# Substitutions in a minibinder against chorismate mutase

The target is a bacterial chorismate mutase, the enzyme that converts chorismate to prephenate. The site spans several strands and their neighboring loops and helices. All structures and binding effects here are computed, and none of these binders has been made or assayed.

Target sequence: MNVRAIRGAITIPENTRESILEGTRELLTEIINRNAINPSDLISLIFTLTTDLNAAFPAVAARDIGLVDVPLMCASELEVPGSLSRCVRILAHLNCEKANDELNHVYLRGAKVLRPDLVK

Starting binder, 68 residues: GMSREEAIAFLERQMELLKLSVYPKAISMTIENLEEDIDPDGRPYWKAKFVFRTKEKDYILNAAFINN

Structure prediction before any mutation:
């Protein structure tokens, strides 16, 4: 049993609570489904926002879908030239037997430009 | 609510995970400015600044975590 990390990102159409939480729920659900994650194997979920999103803590989306026992943390991204705007990212740490190349990282909506090699 | 001591333990665990997965070259990691605040829905949360120091540069992460 090894600690693995699954990454994901999604773009948000506007800086509102409803848009941030809806997009974050969509991303988190896809991460769970595409990797067949058992919630009891999750060690933590770390959510980041680009600086142009501040209307909600995206970690609230985890509670919305019933992940009430998983440690949650939100953070803001540092500005990087050329970085994608209005973006929520998730880093999921989990106990997993799969090799790193067997994990399904998830990039949705406008975030697909970050990893075009993973979108298939 | 999470107590301050519980918040520190939680944050130290998250820093270790982040070192392993994101900042493997970090030579030191510190938590700064740990304080409790209230989110827009009126719920208490903890916020802090993580500093991951490498030989090349410092990485700063402004973190907030919500009570379970």
């Amino acid at each position: 049993m090894n600690v693995r990390a699954i990454r994901g990102a999604i773009t948000i159409p506007e800086n509102t609570r409803e848009s941030i939480l809806e997009g974050t729920r969509e991303l988190l659900t896809e991460i769970i489904n595409r990797n067949a994650i058992n919630p009891s194997d999750l060690i933590s979920l770390i959510f980041t926002l680009t600086t142009d999103l501040n209307a909600a803590f995206p970690a609230v989306a985890a509670r919305d879908i019933g992940l009430v026992d998983v440690p949650l943390m939100c953070a803001s991204e540092l500005e990087v030239p050329g970085s994608l705007s209005r973006c929520v990212r998730i880093l999921a740490h989990l106990n997993c037997e799969k090799a790193n190349d067997e994990l399904n990282h998830v990039y949705l909506r406008g975030a697909k430009v970050l990893r075009p090699d993973l979108v298939k | 609510g999470m107590s301050r001591e519980e918040a520190i333990a939680f944050l130290e665990r998250q820093m270790e995970l982040l070192k392993l997965s994101v900042y493997p070259k970090a030579i030191s990691m510190t938590i700064e400015n740990l304080e409790e605040d209230i989110d827009p829905d009126g719920r208490p949360y903890w916020k802090a600044k993580f500093v991951f120091r490498t030989k090349e540069k410092d990485y700063i992460l402004n973190a907030a975590f919500i009570n379970n």

At the start, binder helix 1 lies across target I43, I46, M73 and H93, while binder strand 4 forms backbone hydrogen bonds with target C74 and S76. Each step modifies the running best and is compared with it.

## Step 1: L17V and A64E

With L17V and A64E, the modelled interaction gets weaker. Originally, L17 in helix 1 rests against target I43 and H93, and A64 in strand 4 against target F57. The variant cannot be placed reliably, so either the shorter valine or a charge beside the aromatic ring could be responsible.

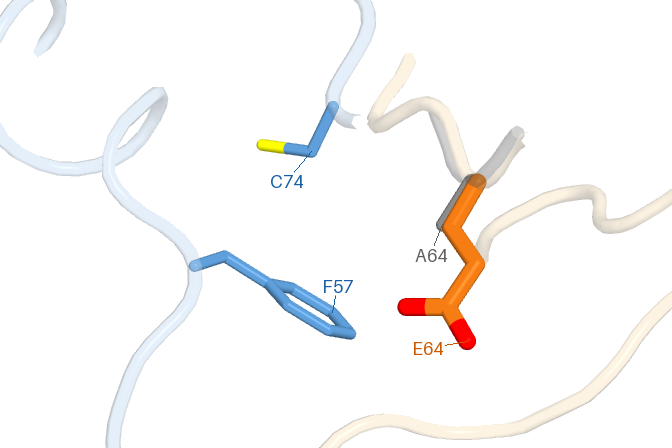
A64E beside target F57 and C74, with the old side chain gray, the new one orange and target residues blue. Each close-up shows one of several predicted models, with close polar atoms joined by dashes; only those that persist from model to model count as bonds in the text.

## Step 2: L17F, A63V and I66M

L17F, A63V and I66M leave the modelled interaction about the same. F17 keeps leucine's partners, and V63 in strand 4 touches target A75 as well as M73. Loop residue M66 trades contact with target R63 for a backbone bond to target L72, while binder S21 stops packing against target H93. Gains and losses may cancel, and the start remains the running best.

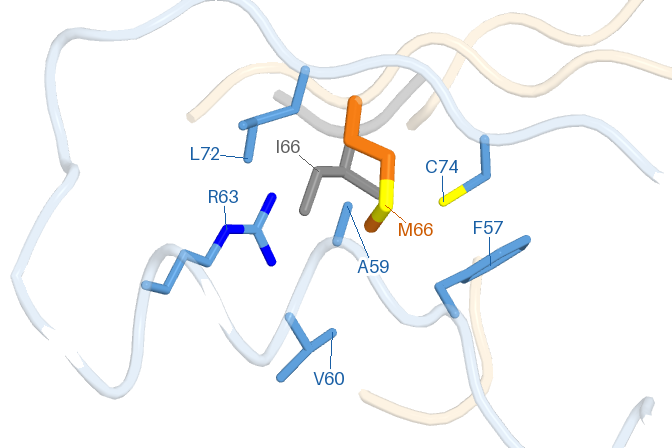
I66M with target F57, R63 and L72.

## Step 3: L11F and F50L

L11F and F50L make the modelled interaction much stronger. In helix 1, L11 only grazes target M73, whereas F11 packs against it. Position 50 in strand 3 keeps its own contact with that methionine, and binder I66 gains a backbone bond to target L72. Exchanging the ring between the two positions may fit the flexible, nonpolar M73 better, though neither substitution is tested alone. Both carry forward.

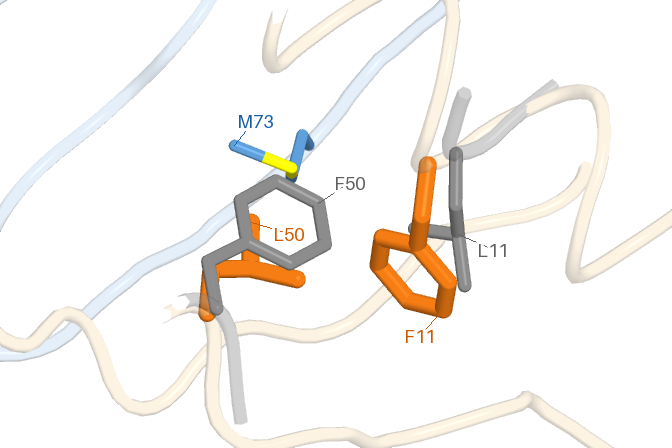
F50L and L11F around target M73.

## Step 4: L17E, S21D and I60V

The modelled interaction becomes much weaker with L17E, S21D and I60V, and no dependable binding arrangement emerges. In the running best, L17 covers target I43 and H93, S21 in the same helix hydrogen-bonds to target R7 and H93, and I60 in strand 4 hardly reaches target L78. The cost of burying two carboxylates is a plausible cause.

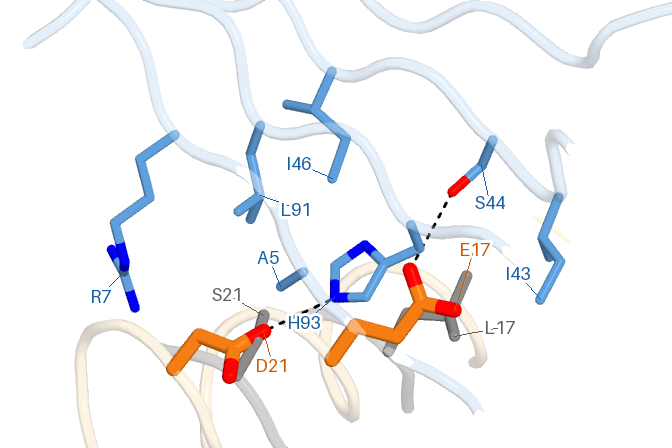
S21D and L17E near target R7, I43 and H93.

## Step 5: F10L, Y45M and A64L

After F10L, Y45M and A64L, the modelled interaction is essentially unchanged, so none is kept. Position 10 in helix 1 loses target P71 and M73. M45 in strand 3 retains target F57, and L64 adds packing against target C74. Binder P40 and F65 also gain contacts, which may help offset the missing ring at 10.

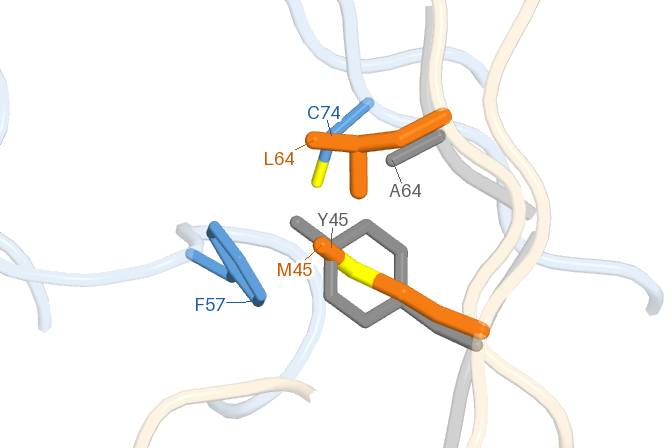
A64L and Y45M beside target F57 and C74.

## Step 6: L17F and N62D

Pairing L17F with N62D weakens the modelled interaction. F17 additionally reaches target V3, but binder S21 again loses its packing against target H93, suggesting that the ring crowds this spot. D62 in strand 4 preserves the backbone bond to target S76, so the contacts reveal no cost from the aspartate.

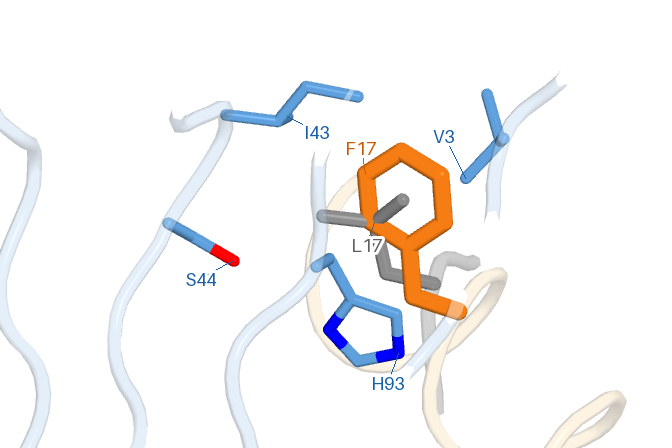
L17F among target V3, I43 and H93.

## Step 7: F10Y, R43E and N67T

F10Y, R43E and N67T yield a weaker modelled interaction. The more polar Y10 holds target P71 but loses M73, and loop residue T67 lacks asparagine's backbone hydrogen bond to target R63. In strand 3, E43 removes a positive charge near that arginine but forms no lasting salt bridge. The lost contacts may outweigh any relief of repulsion.

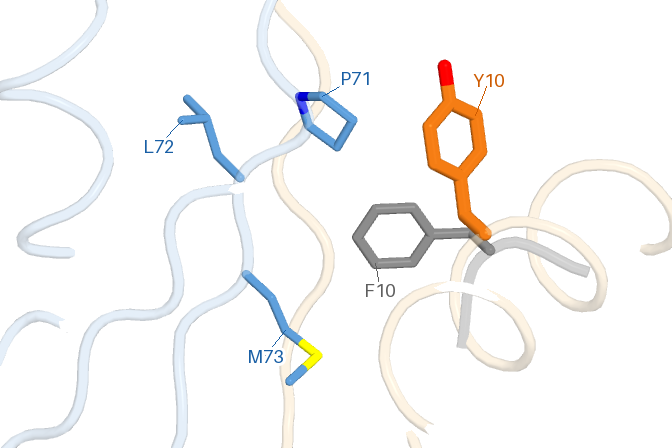
F10Y next to target P71, L72 and M73.

## Step 8: F11H, L17F and R43P

With F11H, L17F and R43P, the modelled interaction weakens sharply, and the binder's placement is uncertain. Histidine puts a polar ring where F11 meets target M73, and F17 adds bulk by target H93. Proline removes a backbone hydrogen-bond donor from strand 3. Any of these could contribute.

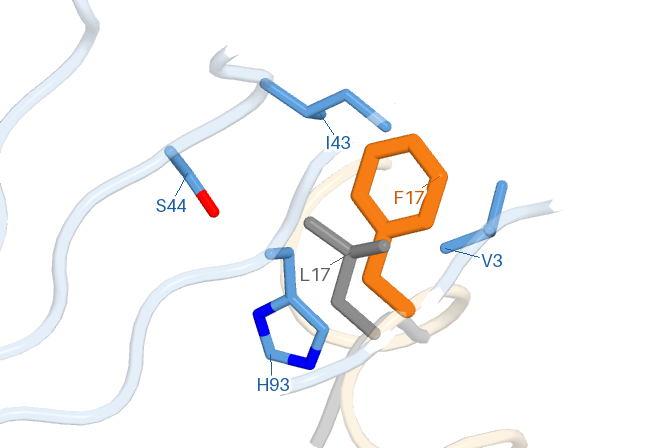
L17F with target V3, I43, S44 and H93.

## Step 9: R43N and L61M

R43N and L61M make little difference to the modelled interaction and are not retained. N43 gives up both the packing and the charge repulsion with target R63. In strand 4, M61 settles against target A75, which leucine only brushes, with no evident net benefit.

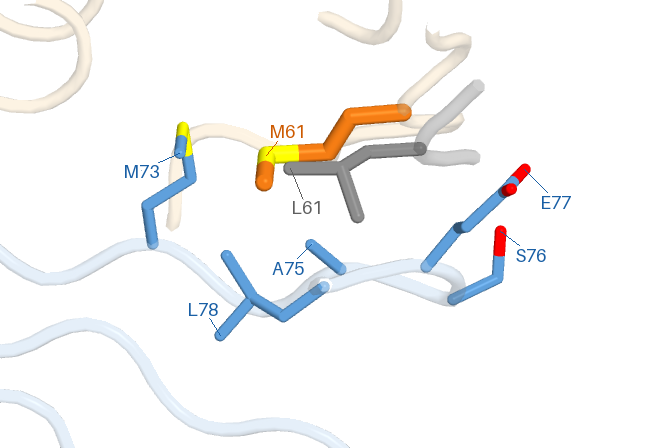
L61M near target A75 and S76.

## Step 10: Q14H, L18I and N67Q

A weaker modelled interaction follows Q14H, L18I and N67Q. In helix 1, Q14 hydrogen-bonds to target S44 and touches M73, whereas H14 lies against target S44 and I46 without that bond. I18 still contacts target I46, and Q67 keeps the backbone bond to target R63. The less flexible histidine is therefore the likeliest cause, though it is not isolated.

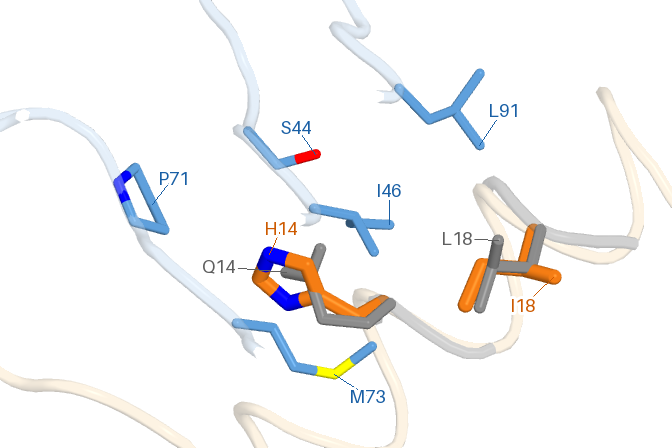
Q14H and L18I by target S44, I46 and M73.

## Step 11: F65W

F65W strengthens the modelled interaction and joins the running best. Both rings at this strand 4 position make only glancing contact with target L72, so the contacts do not explain the gain.

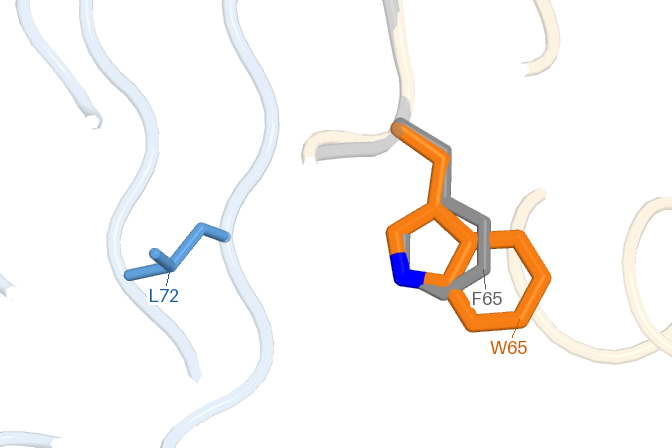
F65W beside target L72.

## Step 12: T54G, A64S and I66Y

The modelled interaction gets weaker with T54G, A64S and I66Y. Binder I66 nestles among target F57, A59 and C74 and bonds to the L72 backbone, but Y66 keeps only F57. S64 loses its contact with that ring, and binder N67 and N68 lose hydrogen bonds, as if the bulky tyrosine displaces their loop. Loop position 54 has no stable target contact either way.

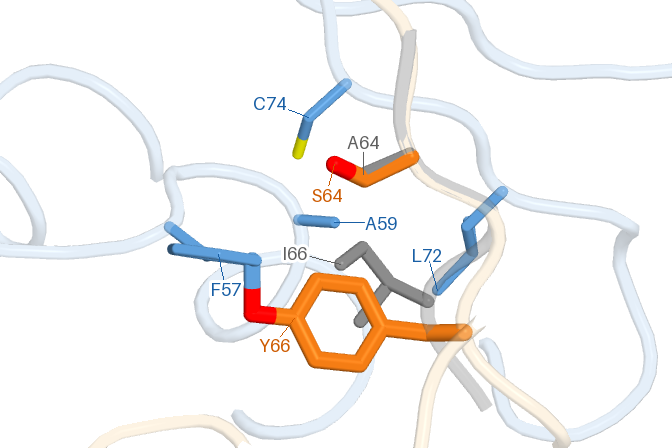
I66Y and A64S with target F57, A59, L72 and C74.

## Step 13: L17V, N62E and I66F

Together, L17V, N62E and I66F greatly weaken the modelled interaction, leaving no trustworthy structure of the complex. Valine may be too short to cover target I43 and H93, and a ring at 66 may fit poorly by target A59. The part played by E62, opposite target S76, cannot be separated out.

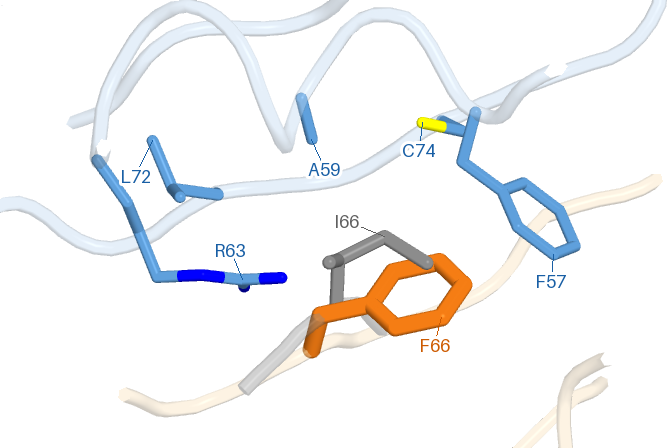
I66F near target F57, A59 and C74.

## Step 14: S21V and A64S

S21V and A64S leave the modelled interaction far weaker. V21 touches target A5 but loses the hydrogen bonds to target H93 and R7. S64 keeps its backbone bond to target C74 while losing F57. The missing polar contacts at 21 probably matter most, since valine has no hydroxyl to offer the histidine.

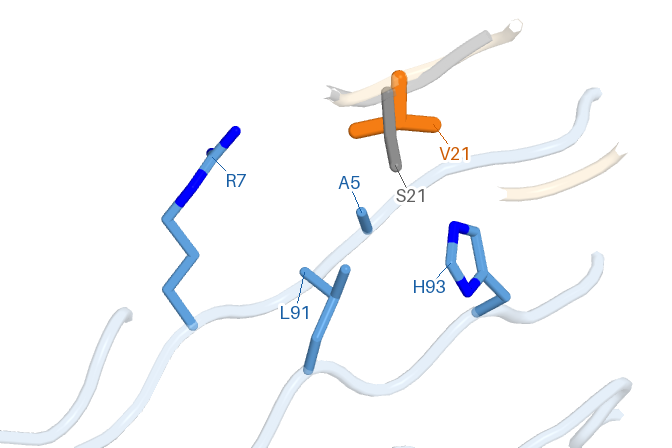
S21V among target A5, R7 and H93.

## Step 15: L17P

L17P makes the modelled interaction much weaker. P17 keeps target H93 but loses I43, and binder Q14 comes away from target M73. Proline has little reach and no backbone NH, so it probably both reduces packing and distorts helix 1.

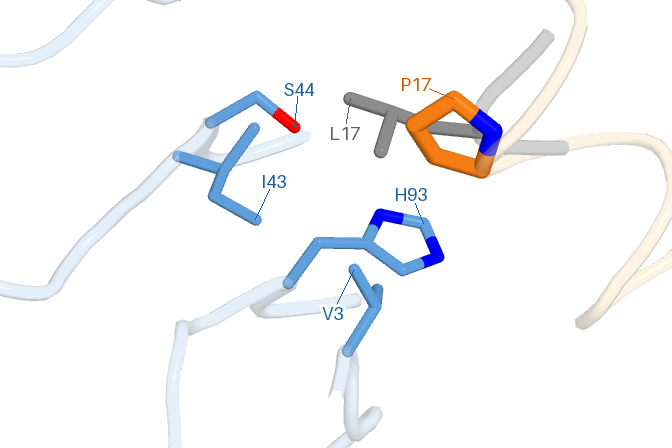
L17P beside target I43 and H93.

## Step 16: N62E, A64S and N68Q

With N62E, A64S and N68Q, the modelled interaction gets stronger, and all three are kept. E62 adds a hydrogen bond to target S76, and here S64 retains both target F57 and C74. Loop residue Q68 still bonds to the backbone of target V68 and V70, though no longer L67. Binder I66 gains target V60 while losing C74 and the L72 bond. The added S76 bond may help, but no single substitution can take the credit.

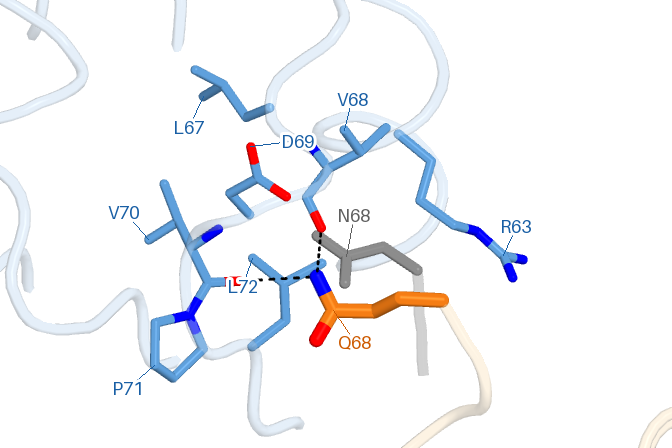
N68Q alongside target L67, V68, V70 and L72.

## The overall best design

The best design carries L11F, F50L, N62E, A64S, F65W and N68Q. Its modelled interaction is much stronger than the starting binder's, and its interface is predicted with confidence.

Final sequence: GMSREEAIAFFERQMELLKLSVYPKAISMTIENLEEDIDPDGRPYWKAKLVFRTKEKDYILEASWINQ

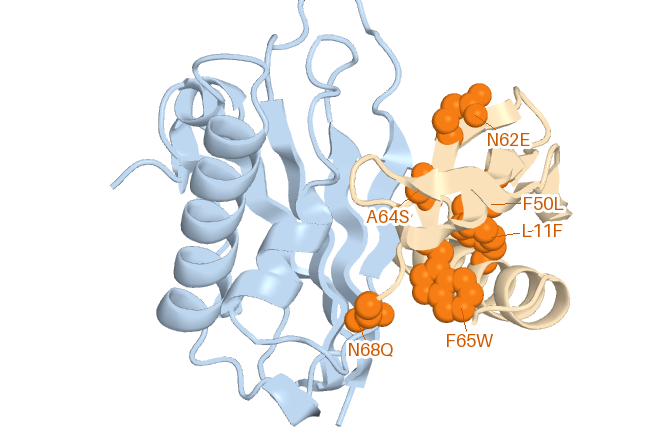
The whole final complex, with the target pale blue, the binder pale orange and side chains that differ from the start as orange spheres.

## What this target wants from a binder

The predictions favor nonpolar packing around target M73, supplied by binder F10, F11, L50 and A63. Along helix 1, they favor glutamine at 14, leucine at 17 against target I43 and H93, and a small hydrogen-bonding serine at 21. Strand 4 pairs with target S76 and C74 through its backbone at 62 and 64, where several side chains fit, and tryptophan is preferred to phenylalanine at 65. Isoleucine at 66 suits the patch around target F57 and A59.

The clearest thing to avoid is proline at binder position 17. Predicted binding is also weaker in variants with valine or glutamate at 17, aspartate or valine at 21, more polar rings at 10 or 11, or an aromatic residue at 66, although each of these appears only alongside other substitutions.